# Shaping a minibinder for the LexA repressor

The target is the LexA repressor from Planctomycetaceae.

Target sequence: MKRLTEKQKSILSFIRVYIAKMGYSPTVREIGNAFGMRSTNGVSDHLKALERKGRLKRIETMPRGIELVEVPLKLRFCGVVE

Starting binder sequence: QAQRLINRGLRIADRADEKGLDRKVERTNDIIGEFAFDLMVMPRKIAMREFTAELDAVEALVAASKPGDDDDQ

Co-folded model of the target and the binder:
């Protein structure tokens, strides 16, 4: 199973900070703007990878439908849930 | 500008990962995530200055750390 890229880890950190500060998750557009990514498809691909690796859950029909899955530090970089 | 600093941060995180410094990788990615948020809510110049200072600090820690030395002590 492939490890998370550093960009994917940084996106997770942004989402965590955003939720901590705002009380709700960022939209795909807001993530793209924060990282200089003009295409929301590219952002969605990263989010799908994070979801496949068990690091977040996503309700794509909800604009703010991202939930973080909390994991212990030693498991965060493995991409394995178990 | 801001993107170049994010890319610098990603490279620092890659270096930390190559050394097996999981806590410093997490620290670096947290700094990047905070910067990305700060760009939304504060003047860019201030956010970039603070981010640069944080990157300088963590880069020095990564450079000074032995491979596999994951403690922040």
């Amino acid at each position: 199973m492939k490890r998370l890229t550093e960009k994917q880890k940084s996106i997770l950190s942004f989402i965590r900070v955003y939720i901590a500060k705002m009380g709700y998750s960022p939209t795909v557009r807001e993530i793209g703007n924060a990282f200089g990514m003009r295409s929301t498809n590219g952002v969605s691909d990263h989010l799908k990878a994070l979801e496949r690796k068990g690091r977040l859950k996503r309700i794509e029909t909800m604009p703010r439908g991202i939930e973080l899955v909390e994991v212990p530090l030693k498991l965060r970089f493995c991409g394995v849930v178990e | 500008q801001a993107q170049r600093l994010i890319n610098r941060g990603l490279r620092i995180a890659d270096r930390a990962d190559e050394k097996g410094l999981d806590r410093k990788v997490e620290r670096t990615n947290d700094i990047i995530g905070e910067f990305a948020f700060d760009l939304m809510v504060m003047p860019r110049k201030i956010a970039m200055r603070e981010f640069t200072a944080e990157l300088d600090a963590v880069e020095a820690l990564v450079a000074a750390s032995k491979p596999g030395d994951d403690d922040d002590q």

All structures and binding effects here are computed rather than measured, so they may be mistaken.

## Helix 2 and its neighbours

Q: Binder E26 touches target L73 and forms a salt bridge with R76, binder I32 rests on target S10, and binder E34 grazes target V17. With E26→L, I32→V and E34→D, does the binder hold on any differently?

A: Yes, its predicted hold is far weaker, and the starting sequence remains the working design. The candidate has no reliable placement on the target. Leucine cannot form the salt bridge and valine has less reach than isoleucine, but no single substitution can be blamed.

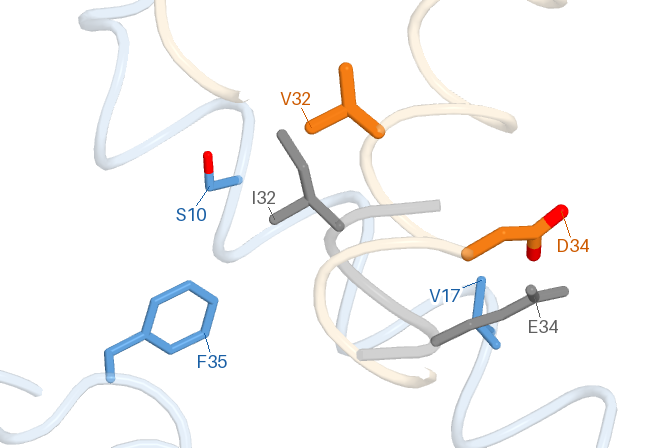
Binder I32→V and E34→D near target S10, V17 and F35, with old side chains gray, new ones orange and target residues blue. Dashes in these pictures mark polar contacts in a single prediction; the text follows the consensus of the predictions, so the two can differ.

Q: Binder G33 lightly touches target S10, S13 and F14. Is G33→R a good idea or a bad idea for binding?

A: A bad idea: predicted binding drops sharply, and no dependable complex emerges. This substitution comes alone, so the loss belongs to it. Glycine has no side chain and probably lets helix 2 lie close against the target helix, leaving no room for arginine.

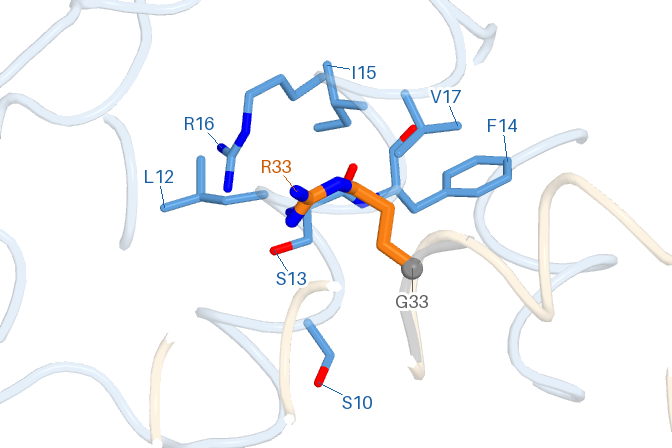
Binder G33→R laid onto the earlier design's pose, beside target S10, S13, F14 and V17.

Q: In helix 1, binder A13 touches target E6, and binder D14 sits near that same acid. In helix 2, binder F37 nestles among target F14, V17, Y18, K21 and M22, while binder M40 meets target F14 and Y18. Would A13→N, D14→L, F37→I and M40→W hurt how the binder sticks?

A: Yes, they are predicted to hurt badly, leaving its position uncertain. Isoleucine may cover this largely hydrophobic patch less fully than phenylalanine, and tryptophan may crowd it, though the helix 1 substitutions could also contribute.

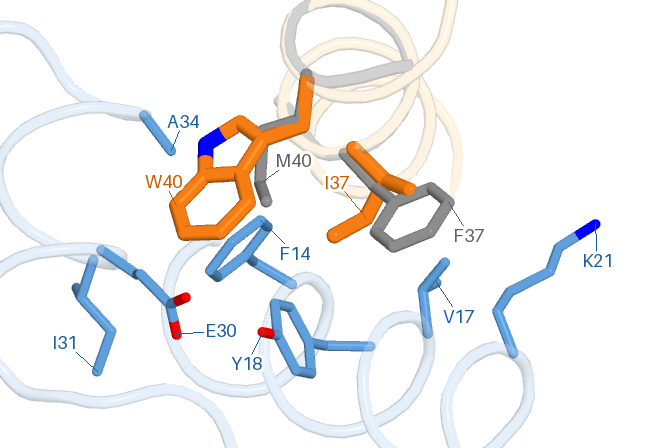
Binder F37→I and M40→W laid onto the earlier design's pose, near target F14, V17, Y18 and K21.

Q: Binder V25, in helix 2, just brushes target E6 and K9. If we swap in V25→T, does the grip change?

A: Yes, it is predicted to hold better, and this candidate becomes the working design. Threonine brushes the same residues, so the contacts do not explain the gain. Perhaps a side chain of similar shape bearing a hydroxyl is more comfortable beside charged neighbours.

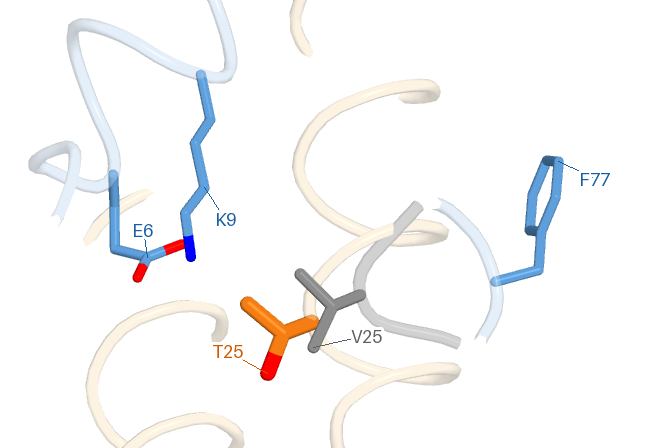
Binder V25→T with target E6, K9 and F77.

Q: Binder I6, in helix 1, leans on target F35. Binder I32 meets target S10, and binder A36 tucks against target F14 and F35. Are I6→F, I32→H and A36→W a good move or a bad one?

A: A bad one: modelled binding falls steeply, with no trustworthy arrangement of the two proteins. Each substitution puts a ring where an aliphatic side chain already makes contact, so crowding is a plausible cause.

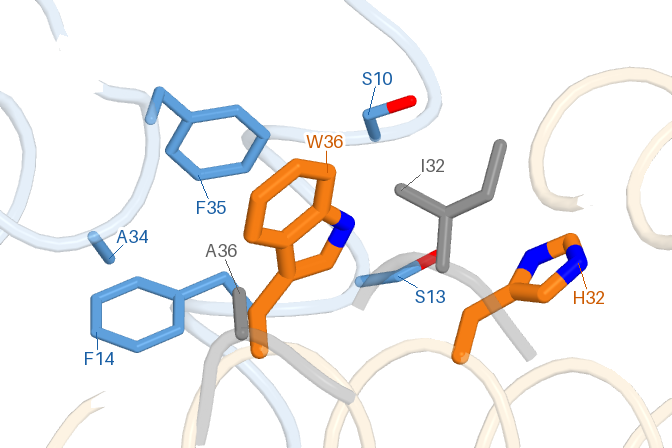
Binder A36→W and I32→H with target S10, S13, F14, A34 and F35.

## The rim and the outlying helix 3

Q: Binder D22, early in helix 2, now makes only glancing contact with target C78. Would D22→I weaken binding?

A: No, it is expected to have no real effect, and the working design stays as it is. Isoleucine makes no lasting contact with the target, which suggests that the aspartate's light touch contributes little.

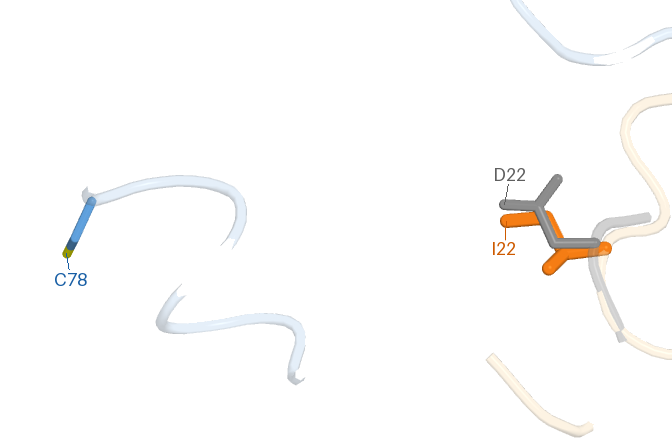
Binder D22→I with target C78.

Q: Binder I46, in helix 3, has no regular partner on the target. Does I46→T make the binder hold on any differently?

A: Not really; the prediction is about the same, and I46 stays. Threonine finds no partner either, probably because this position lies away from the interface.

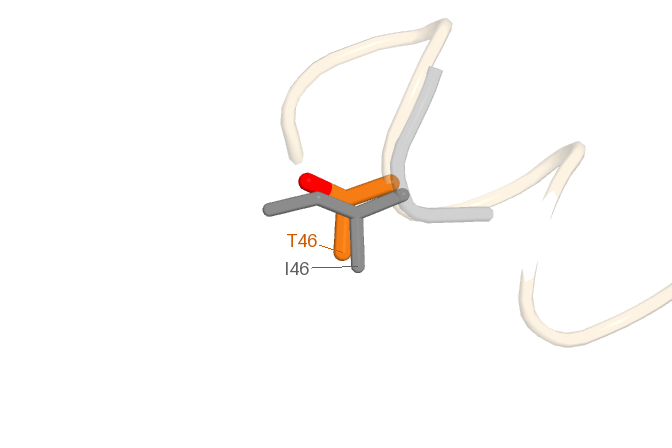
Binder I46→T, with no target residue close enough to draw.

Q: Along helix 2, binder D22 grazes target C78, binder E26 now lies against target F77, and binder I32 rests on target S10. Binder D30 hydrogen-bonds to target S13 and forms a salt bridge with R16. How about D22→G, E26→T, D30→E and I32→A: good idea or bad?

A: Bad; computed binding is far worse, and the candidate has no convincing placement. Glutamate keeps the charge of D30, but its extra length may misalign the polar contacts. Alanine also offers less packing surface, and glycine can loosen a helix, so the cause remains open.

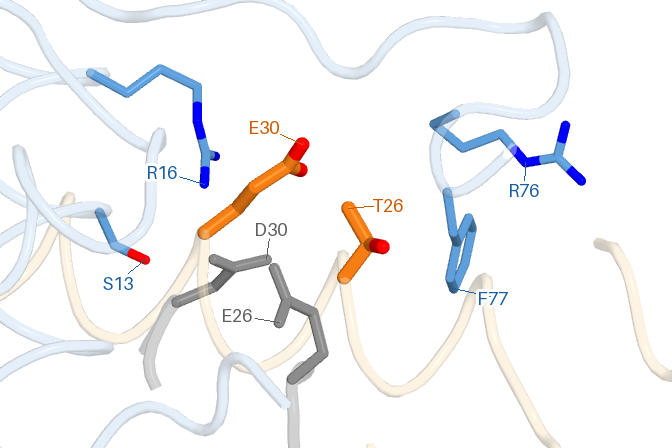
Binder D30→E and E26→T with target S13, R16, R76 and F77.

## Around target E6, S10 and V17

Q: In helix 1, binder L10 lies against target E6 and K7, while binder D17 pairs with target R3 and sits near the like-charged E6. Binder N29, in helix 2, hydrogen-bonds to target E6 and S10 and touches K9. Would L10→Y, D17→Y and N29→Y hurt?

A: Yes, they are predicted to hurt, and the candidate is set aside. Binder Y10 touches target E6 and hydrogen-bonds to S10, while binder Y17 lies on target F77 and C78. Binder Y29 meets target K9 and F77 and makes a backbone hydrogen bond to S13.

Elsewhere, binder D22 and E26 pick up target L73, and binder T25 picks up target F77, but binder A13 and I32 lose their contacts with target E6 and S10. The new packing apparently fails to repay those losses, the broken salt bridge and the missing asparagine hydrogen bonds.

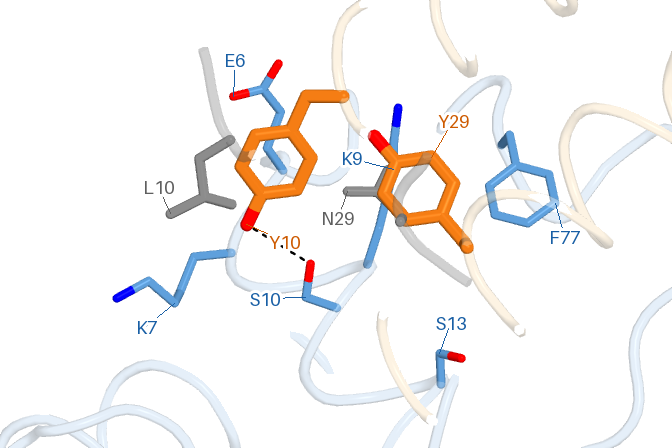
Binder N29→Y and L10→Y with target E6, K7, K9, S10, S13 and F77.

Q: Binder E34 skims target V17, while binder K45 in helix 3 and D69 in a loop have no persistent target contact. If we swap in E34→Q, K45→A and D69→Q, does the hold change?

A: Yes, the modelled hold improves, and all three substitutions join the working design. Binder Q34 still skims target V17 and the other two remain out of contact, so the contacts offer no explanation. Removing these charges might alter longer-range electrostatics or the binder's own fold.

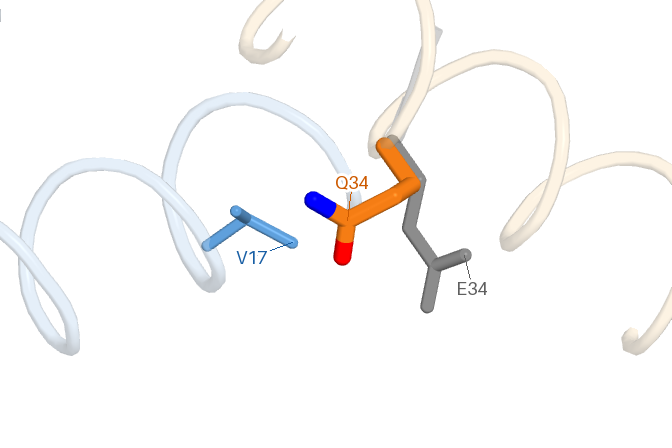
Binder E34→Q with target V17.

Q: Binder L10 still sits against target E6 and K7. Is L10→M a good or bad idea for binding?

A: A bad idea; predicted affinity drops, and leucine stays. Methionine keeps target K7 and reaches F35 but loses E6, while binder N29 gains a backbone hydrogen bond to target S13. Leucine's branched shape may be better at covering the carbon portions of target E6 and K7 together, since tyrosine also keeps only one of them.

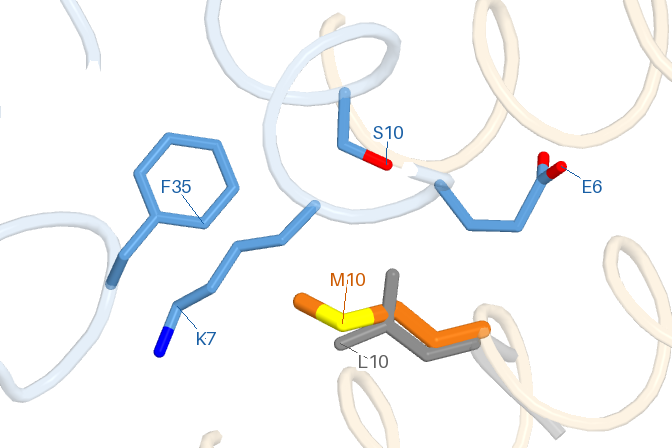
Binder L10→M with target E6, K7, S10 and F35.

Q: Binder L10 covers target E6 and K7, binder A13 also touches E6, and binder M40 lies on target F14 and Y18. Would L10→Y, A13→I and M40→Y harm how the binder sticks?

A: Yes, the expected harm is large, and the complex is too uncertain for its contacts to be read. All three side chains grow, which may push the surfaces apart. Both candidates carrying L10→Y lose ground, although neither tests it alone.

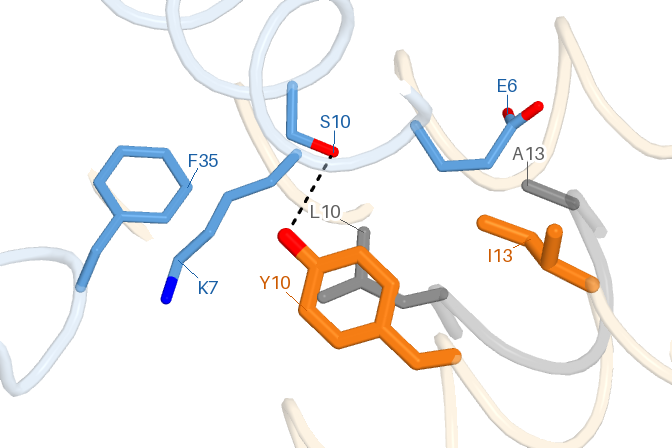
Binder L10→Y and A13→I with target E6, K7, S10 and F35.

Q: Binder D14 sits near target E6, and binder E26 now forms a salt bridge with target R76. Binder N29 hydrogen-bonds to target E6 and S10 and touches K9, while binder G33 skims target S10, S13 and F14. Do D14→N, E26→M, N29→F and G33→Y change the grip?

A: Yes, the predicted grip is much poorer, with no credible binding position. Phenylalanine cannot reproduce asparagine's side-chain hydrogen bonds, and methionine cannot form a salt bridge. Tyrosine at binder position 33 probably also runs short of room, as arginine seems to.

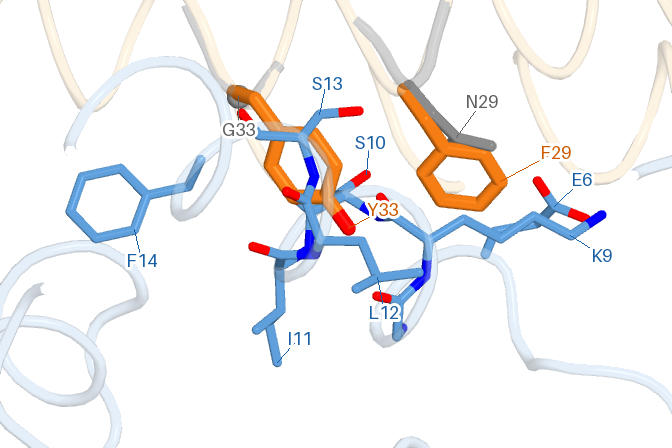
Binder G33→Y and N29→F laid onto the earlier design's pose, near target E6, K9, S10, S13 and F14.

Q: Binder I6 contacts target F35, binder L10 contacts target E6 and K7, and binder A13 contacts target E6. Binder G33 lies lightly against target S10, S13 and F14. Are I6→R, L10→V, A13→Q and G33→S good or bad for binding?

A: Bad; computed binding falls a long way, and the binder's placement is unresolved. Even serine may be too large at position 33, but disturbed packing along helix 1 could equally explain the result.

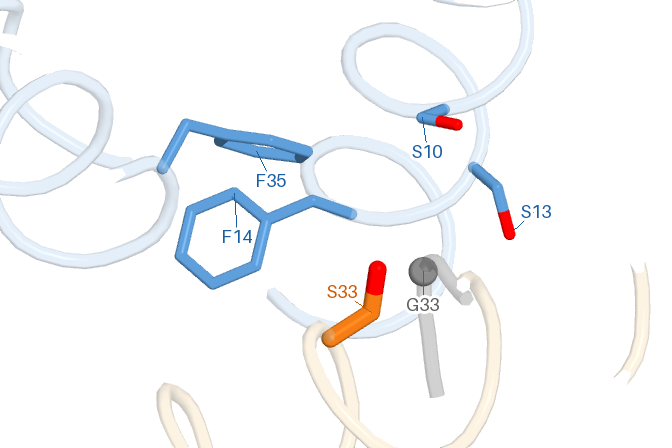
Binder G33→S with target S10, S13, F14 and F35.

## The binder's tail and the flank of helix 1

Q: Binder K66 lies in a loop near the end of the chain, without sustained target contact. Would K66→P hurt binding?

A: No, the prediction hardly moves, and the working design keeps lysine. Proline does not engage the target either, and its rigid backbone is probably easy to accommodate in this loop.

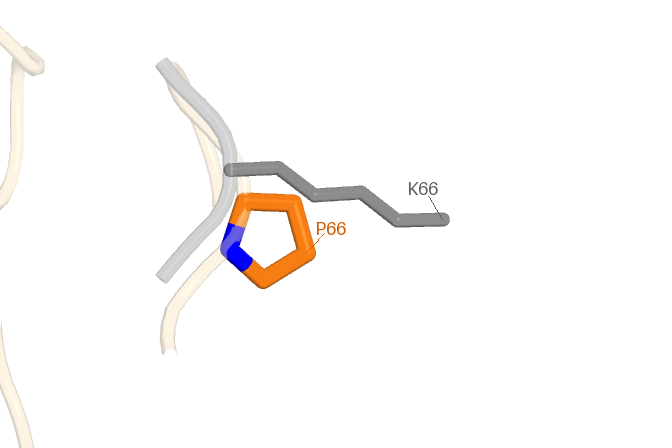
Binder K66→P, with no target residue near enough to show.

Q: Binder D14 holds a negative charge close to target E6. Binder E18 in helix 1, D22 in helix 2 and A63 in helix 3 currently make no stable target contact. With D14→R, E18→A, D22→I and A63→N, does the binder hold on any differently?

A: Yes, it is predicted to hold on better, and all four substitutions enter the working design. Binder R14 now lies against target E6, though no salt bridge is seen, and the other three remain out of contact. Relief of charge repulsion is a likely reason. D22→I makes little difference when tried alone earlier, but D14→R is never isolated, so the credit belongs to the group.

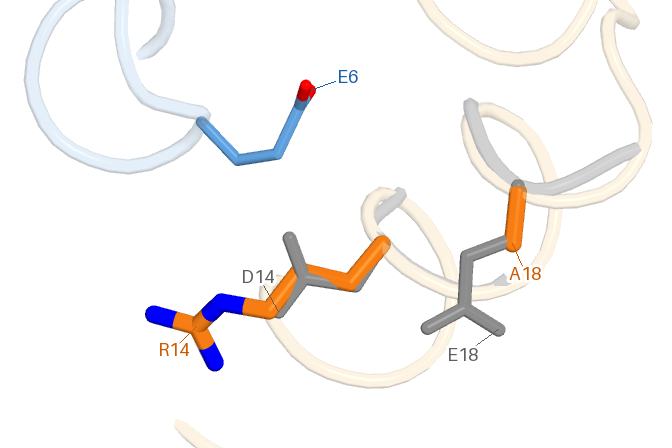
Binder D14→R and E18→A with target E6.

## The whole interface

The best design carries D14→R, E18→A, D22→I, V25→T, E34→Q, K45→A, A63→N and D69→Q. It is predicted to bind far better than the starting design, and its interface is modelled with confidence.

Final binder sequence: QAQRLINRGLRIARRADAKGLIRKTERTNDIIGQFAFDLMVMPRAIAMREFTAELDAVEALVNASKPGQDDDQ

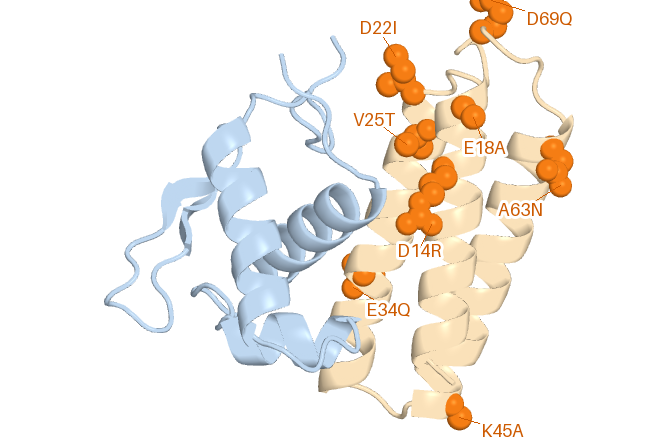
The whole final complex, with the target pale blue, the binder pale orange and side chains that differ from the start as orange spheres.

The predictions favor keeping the hydrophobic contacts as they are. That means an aromatic binder F37 against target F14, V17, Y18, K21 and M22, flanked by the binder's small A36 and flexible M40. Binder I6 covers target F35, binder I32 meets target S10, and binder L10 spans target E6 and K7, with the compact binder A13 also on E6. Glycine is favored at binder position 33, where the helices approach closely.

They also favor short polar side chains with specific partners: binder N29 with target E6 and S10, binder D30 with target S13 and R16, and binder D17 with target R3. In the final model, binder Q3 also hydrogen-bonds to the backbone of target G36.

The predicted gains come from the edges of the interface and beyond. Threonine at binder position 25 helps on its own, while arginine at 14 and glutamine at 34 belong to successful groups that remove acidic residues. The predictions argue against arginine at binder position 33 and methionine at 10 and, less specifically, against combinations that crowd the packed face or trade its hydrogen bonds and salt bridges for bulk.